The binder covered a mostly helical surface of GfV-B39-ORF1, a protein from Ichnoviriform. The helices presented a patch of hydrophobic and aromatic side chains with charged residues around it. At one edge, the target's N-terminus and a short loop offered backbone groups and an aspartate for hydrogen bonding. The structures and binding effects described here, however plausible, were computed and not measured.

Target sequence: MIHTPTIDELQTIDQIVGRIRSRQLTLSQFRPNDELSDNQRRLKENFNHQLKCMIDYLMILVQDLDVIPQGAAAILHST

Starting nanobody (VHH): QVQLQESGGGLVQAGGSLRLSCAASGTTISKYPMGWYRQAPGKERELVASIGTSGRTYYADSVKGRFTISRDNAKNTVYLQMNSLKPEDTAVYYCAVHDKSRLNPDEPYAYWGQGTQVTVSS

Here is the predicted structure of the unmutated complex.
């Protein structure tokens, strides 16, 4: 059923949006893959995987809401 | 205990169709968002499709227009209809229940099935 976000849902969404933005910023600061060490490339791959998981989670959280918070909408629109 | 049993996988030629089923026990799937994920050898598990408690659906770009997720609450079963299959759809397909009370924000999955193999030959 489509519903208005609860306070707990809004708090969880806000936390996930913040973590996604932090991870996006970190990823944007990596140099191209051919300039990375093996350890740096592995770390970047881990961050990419975690980012995908958090975006999937964000999508699932908002899927049944009648109103999607602006921060979440911005992330899901750009992806 | 929540248990998810996927079925319907197999070998199919490119362009073909398969319908996957996910029978659930120990939970009532109408209360939770449900999803299908897949993992090809050497690749990370990826979300393929999800269906919310409202019936709204979401699809990965790579499967849009070809795959359809649906739910039969009376049978406590989730389906994935896969049409126009391509070799790159070859993977183990997993059904998942998203129970918010058990979610880790870094890995937001609650329960997984054992998976069903889909192999698409050229």

Residues are numbered sequentially along each chain, not by an antibody scheme. At the start, the binder's CDR2 hydrogen-bonded to target M1, Q63, D64 and L65, while CDR3 lay over the helical patch around target Y57 and I60. Framework residues E44 and L47 met target H49 and D56. Each trial mutated the best binder so far, called the baseline, and was compared with it.

Trial 1 combined S50G in CDR2 with L103V in CDR3 and ranked far lower. In the baseline, S50 had hydrogen-bonded to target Q63 through both backbone and side chain, and L103 had rested on target Y57. The mutations removed a hydroxyl and shortened a hydrophobic side chain, but the variant could not be placed reliably, so neither could be singled out.

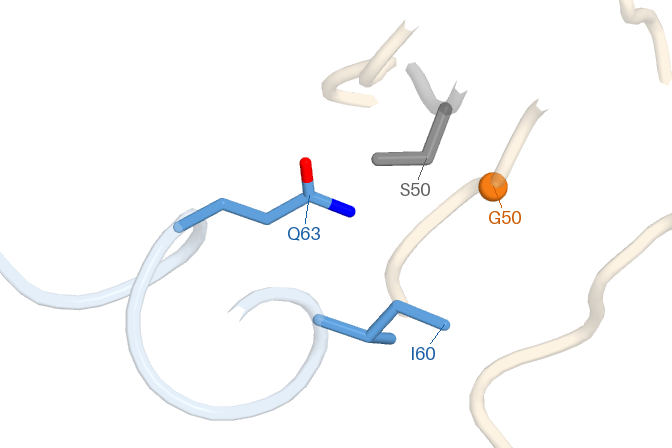
S50G beside target I60 and Q63, with the old side chain in gray, the new one in orange and target residues in blue. Only one of the repeated predictions is pictured each time, with dashes for its possible hydrogen bonds; only those that persist from model to model count as bonds in the text.

Trial 2 made S50K alone, and the modelled interaction became much weaker. No dependable pose emerged. A long, charged lysine probably could not fit where the small serine had bonded to target Q63.

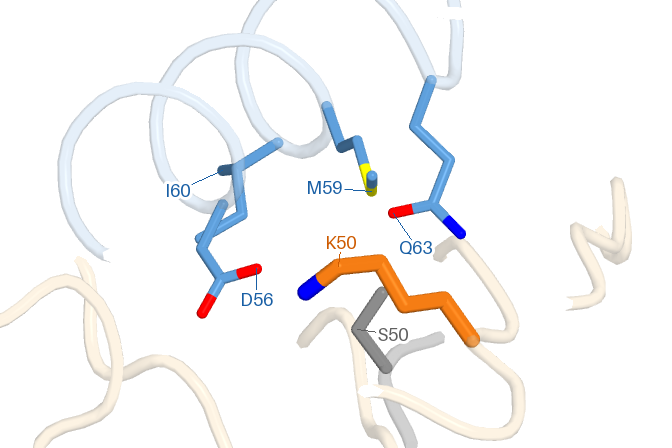
S50K with target D56, M59, I60 and Q63.

In trial 3, P33F in CDR1, T53M and S54I in CDR2, and L103I together ranked far lower. P33 had touched target I60, and the hydroxyls of T53 and S54 had both bonded to target D64. Hydrophobic side chains cannot supply those bonds, which may explain the drop, although four mutations and an uncertain pose left the cause open.

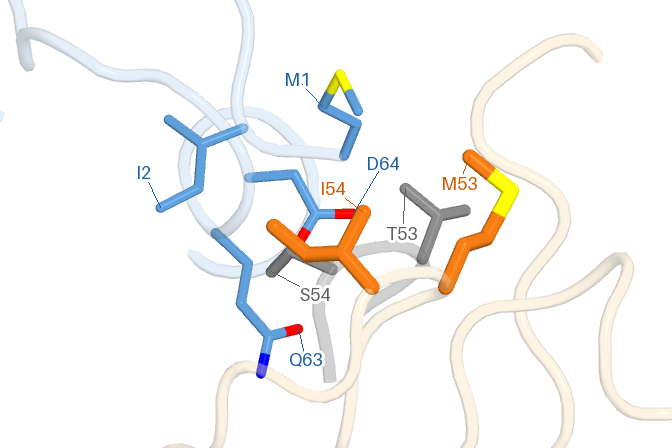
S54I and T53M near target M1, I2, Q63 and D64.

Trial 4 altered CDR3 with H98I, P105M, D106M and P108Y, leaving the rank about the same. Positions 98 and 108 kept their contacts with target I60 and Y57, respectively. M105 lost the proline's packing against target I16, R19 and Y57, while M106 gained contact with target Q50. Gains and losses may have cancelled, and none of these mutations was kept.

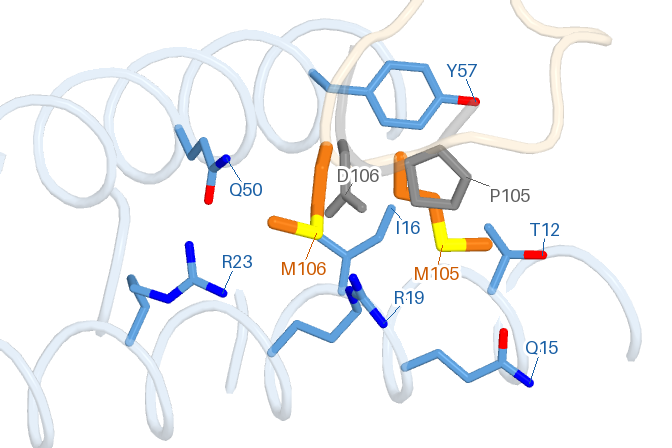
P105M and D106M amid target residues including I16, R19, Q50 and Y57.

D106M on its own, in trial 5, made no appreciable difference to the modelled interaction. The aspartate had only grazed target R19, C53 and M54, and the methionine again settled against target Q50. That added contact was apparently worth little, and the baseline stayed as it was.

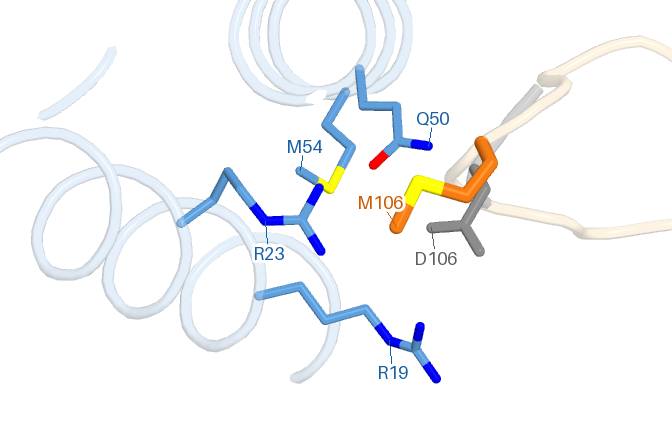
D106M with target R19, R23, Q50 and M54.

Trial 6 paired S50N with L103I and ranked higher, so both were carried forward. The slightly larger asparagine still hydrogen-bonded to target Q63 and also reached target I60, whereas I103 left target Y57 without finding a steady partner. Elsewhere, binder Y58 gained a hydrogen bond to target D56, and binder R56 lost some contact with target Q63. The contacts suggested N50 as the source of the gain, but it was not tested alone.

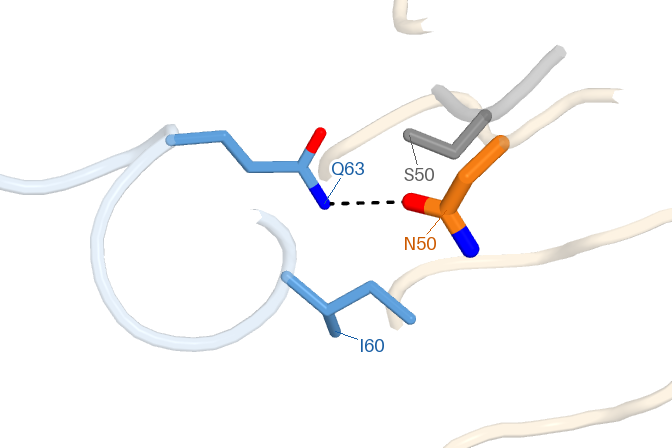
S50N next to target I60 and Q63.

With P33A, T53S, N104G and D106F in trial 7, the modelled interaction grew stronger, and all four entered the baseline. A33 largely withdrew from target I60, while S53 preserved all of the threonine's hydrogen bonds to target M1 and D64. Where N104 had only brushed target Y57, the backbone of G104 bonded to target R19 and Y57, perhaps because glycine let the loop bend more freely. F106 exchanged a salt bridge that the aspartate had by then formed with target R19 for packing against target Q50 and M54. Binder K100 also gained contacts with target I60 and D64. The credit could not be divided among the four.

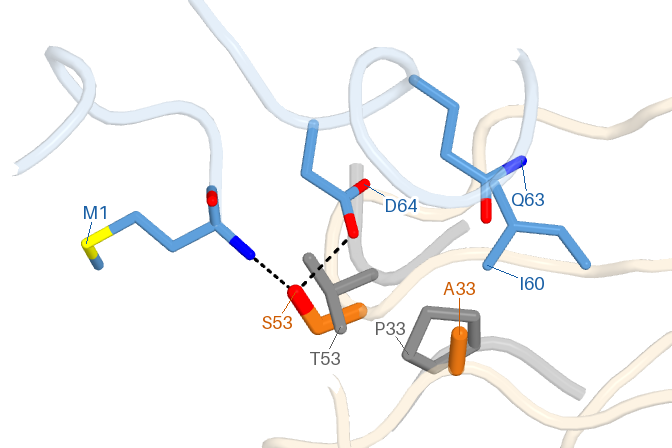
T53S and P33A with target M1, I60, Q63 and D64.

Trial 8 introduced S54K, which ranked far lower. The serine had nestled against target M1, I2 and D64, bonding to the aspartate through both backbone and hydroxyl. Although lysine complements that charge, the variant had no reliable pose, suggesting that size and hydrogen-bond geometry mattered more here.

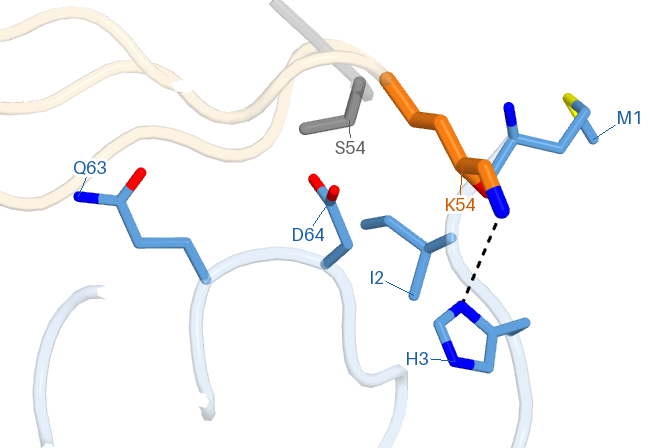
S54K among target M1, I2, H3, Q63 and D64.

Trial 9 made R102L and P108R in CDR3, and the modelled interaction weakened. L102 gained a backbone hydrogen bond to target Y57, which the arginine had scarcely reached, but R108 lost the proline's packing on that ring. Binder K100, I103 and G104 also lost contacts with target I60, T12 and R19, respectively, so the disturbance seemed to spread along the loop.

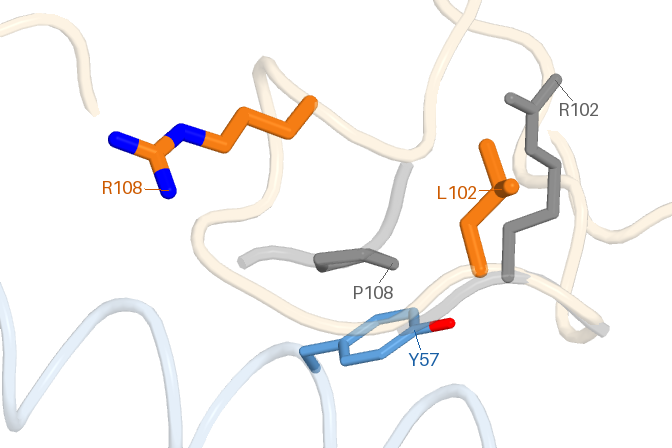
P108R and R102L around target Y57, with the old binder laid onto the new pose.

R56F, in CDR2, ranked far below the baseline in trial 10. The arginine had lain against target I2 and donated hydrogen bonds to the backbone of target Q63 and L65. A phenyl ring has no such donors, a likely reason for the loss, though the variant's placement was too uncertain to confirm it.

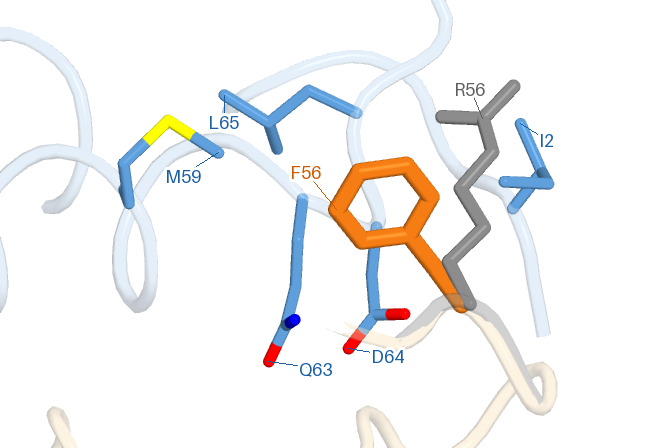
R56F laid onto the earlier pose, with target I2, M59, Q63, D64 and L65.

Trial 11 combined two reversions, N50S and I103L, with S53R and F106G, and the modelled interaction became far weaker. S50 bonded to target Q63 but lacked the asparagine's contact with target I60. R53 kept only a backbone bond to target D64. In the baseline, I103 had come to rest on target T12, Q15 and I16, and leucine lost that packing, just as G106 lost the ring's contacts with target Q50 and M54. Both CDR2 and CDR3 therefore gave up contacts.

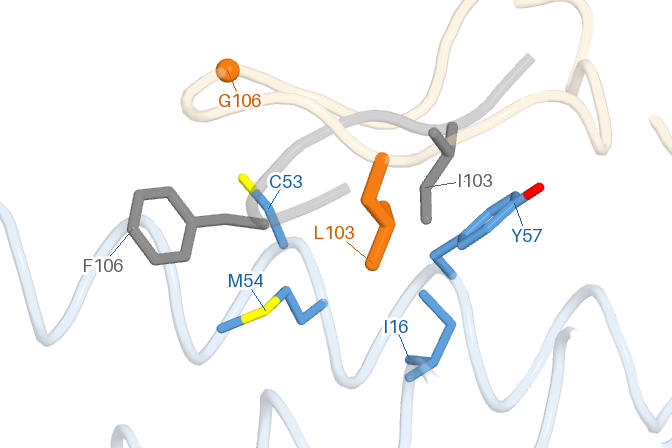
I103L and F106G with target I16, C53, M54 and Y57, the old binder laid onto the new pose.

In trial 12, the CDR2 pair G52D and S53I ranked far lower. The backbone of G52 had bonded to target Q63, and S53 to target M1 and D64. No trustworthy pose was found. Plausibly the aspartate crowded the site or repelled target D64, while isoleucine removed a useful hydroxyl.

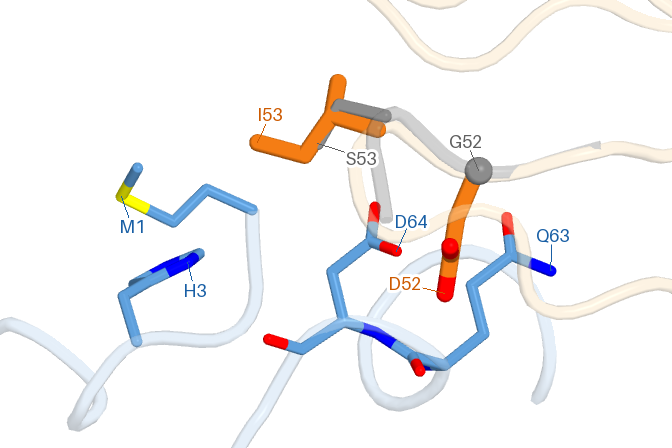
S53I and G52D laid onto the earlier pose, near target M1, H3, Q63 and D64.

H98W and I103Y, in trial 13, greatly weakened the modelled interaction. Tryptophan kept the histidine's contact with target I60, but Y103 lay on target Y57 instead of target T12, Q15 and I16. Binder S53 lost its backbone pairing with target M1, and binder Y58 lost its hold on target D56. The larger rings in CDR3 may have shifted CDR2 out of position.

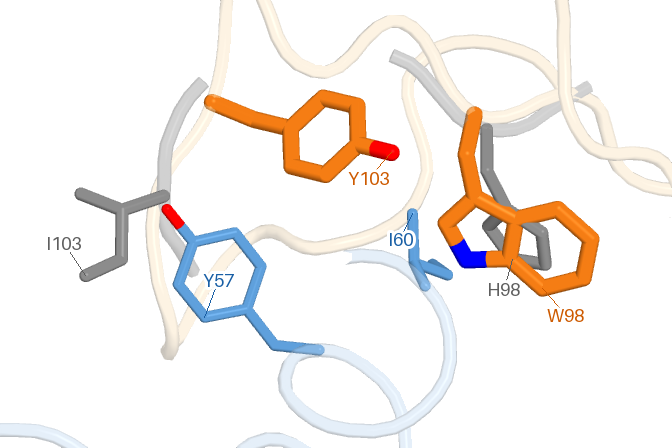
I103Y and H98W with target Y57 and I60, the old binder laid onto the new pose.

Trial 14 made S54V and R56V, and the rank fell sharply. V54 still touched target M1 and I2 but no longer bonded to target D64. V56 made one backbone bond to target Q63 in place of the arginine's contacts with target I2, Q63 and L65. Binder G52 and S53 lost hydrogen bonds too, suggesting that hydrophobic contact could not replace this polar network.

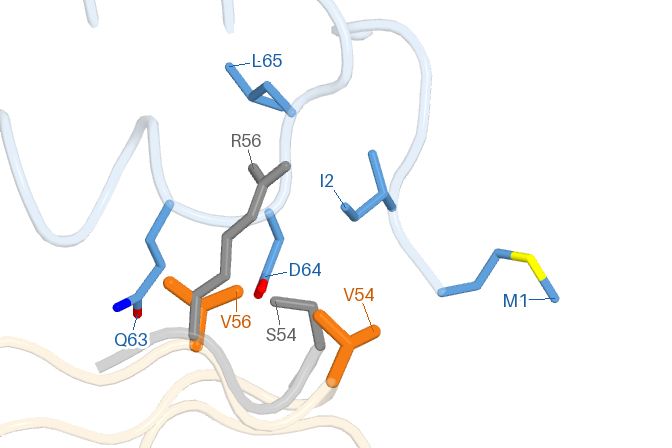
S54V and R56V beside target M1, I2, Q63, D64 and L65.

Trial 15 tested S53R and F106G as a pair, which ranked far lower. R53 retained only the backbone bond to target D64, and glycine left target Q50 and M54 without their partner. Binder Y58 lost target D56, and binder K100 lost its salt bridge to target D64, against one new bond from binder E44 to target H49. The pair thus caused a large drop even without the reversions of trial 11.

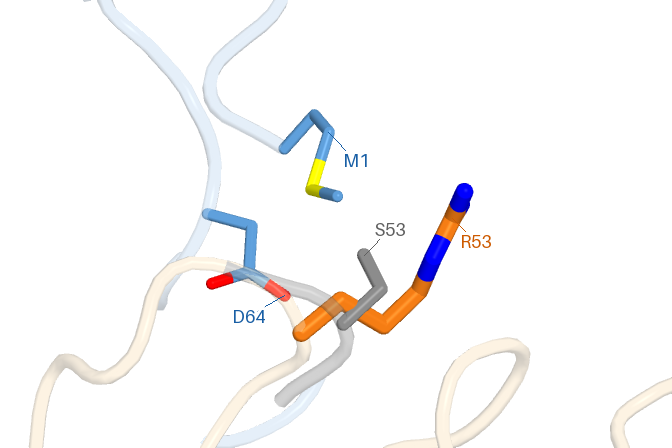
S53R with target M1 and D64.

Trial 16 made K100L in CDR3, which strengthened the modelled interaction and joined the baseline. The lysine had contacted target I60 and L61, bonded to the backbone of that isoleucine and formed a salt bridge with target D64. Leucine kept only the packing on target I60, while binder R56 regained a backbone bond and packing with target Q63. The contacts at position 100 did not explain the gain. Possibly leucine avoided the cost of partly burying a charge beside hydrophobic residues.

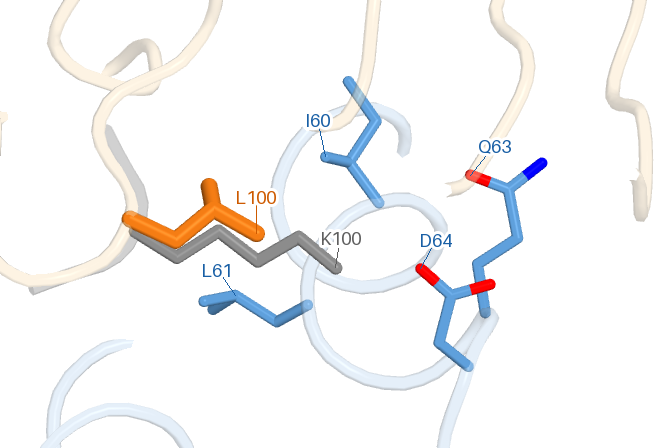
K100L near target I60, L61, Q63 and D64.

Y58N in CDR2 and F106K ranked far lower in trial 17. N58 still touched target M59 but lost the tyrosine's hydrogen bond and packing with target D56. K106 only skimmed target Y57, leaving target Q50 and M54. Either missing ring could have accounted for the drop.

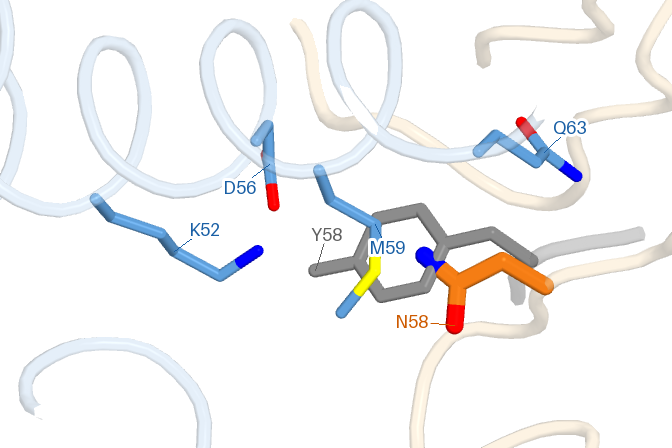
Y58N with target K52, D56, M59 and Q63.

In trial 18, G52Q made the modelled interaction much weaker. The glycine had only lightly touched target Q63 and D64 in this baseline, yet its replacement left no convincing pose. Its value probably lay in taking up little room, or in allowing a backbone shape that other residues resist.

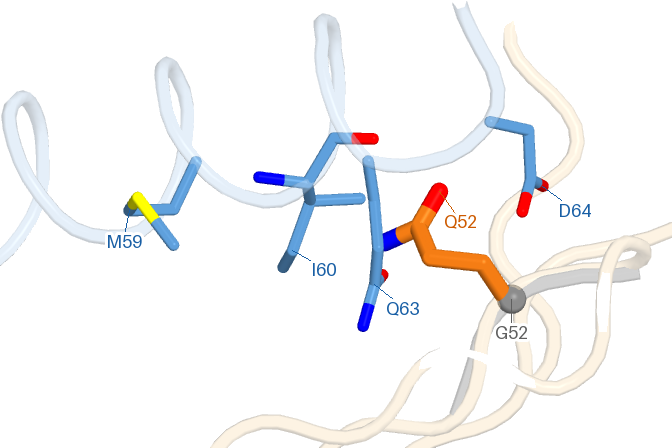
G52Q laid onto the earlier pose, beside target M59, I60, Q63 and D64.

Trial 19 brought together S53R, G104T, F106G and A110T and ranked lower. R53 kept the backbone bonds to target M1 and D64 but lost those made by the hydroxyl. T104 bonded to target Y57 but no longer to target R19, and G106 lost the packing on target Q50 and M54. Position 110, in CDR3, had no steady contact before or after. The surviving backbone pairing with target M1 may have made the drop milder than in trial 15, although the baselines differed.

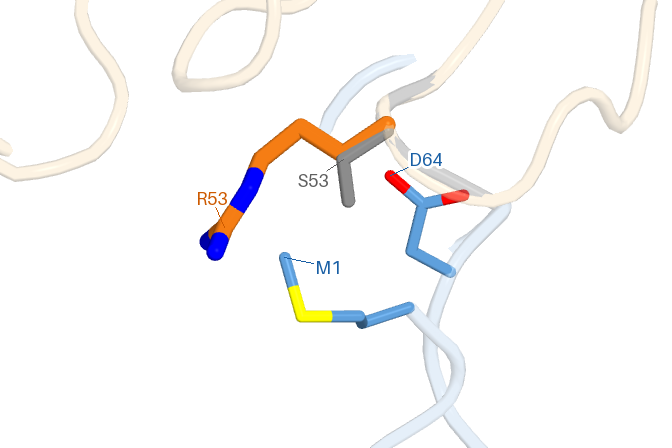
S53R beside target M1 and D64.

The best design overall was the one from trial 16, carrying P33A, S50N, T53S, K100L, L103I, N104G and D106F. It ranked far higher than the starting nanobody, and its interface was predicted with confidence.

Final sequence: QVQLQESGGGLVQAGGSLRLSCAASGTTISKYAMGWYRQAPGKERELVANIGSSGRTYYADSVKGRFTISRDNAKNTVYLQMNSLKPEDTAVYYCAVHDLSRIGPFEPYAYWGQGTQVTVSS

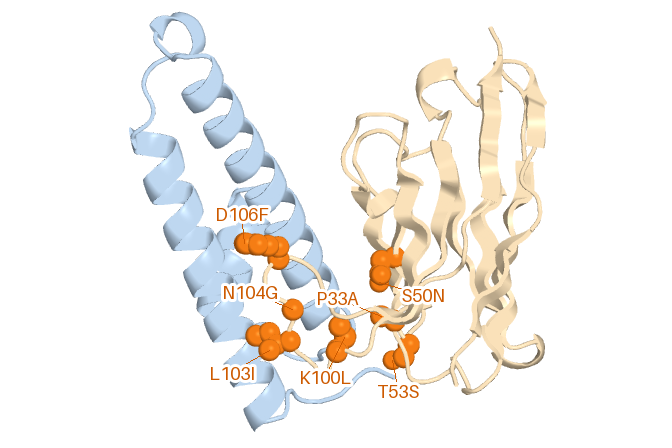
The whole final complex, with the target in pale blue, the binder in pale orange and the side chains that differ from the start as orange spheres.

The predictions favored a compact, polar CDR2 against target M1, I2, Q63 and D64. On the binder, that meant glycine at 52, small hydroxyl side chains at 53 and 54, and arginine at 56 to reach the target's backbone. Position 50 suited a small polar residue, with asparagine touching both target I60 and Q63, and tyrosine at 58 spanned target D56 and M59. Framework E44 and L47 added packing on target H49 and D56.

In CDR3, the predictions favored hydrophobic cover for the helices. Leucine at 100, on target I60, was the only gain isolated as a single mutation. Isoleucine at 103 on target T12, Q15 and I16, glycine at 104 bonding to target R19 and Y57, phenylalanine at 106 on target Q50 and M54, and proline at 108 on target Y57 were supported only by combined mutations.

The clearest things to avoid, each predicted to be very costly alone, were lysine at binder position 50 or 54, glutamine at 52 and phenylalanine at 56. Combinations that removed the hydroxyls at 53 or 54, stripped the ring from 106, or put large aromatics at 98 and 103 also ranked lower.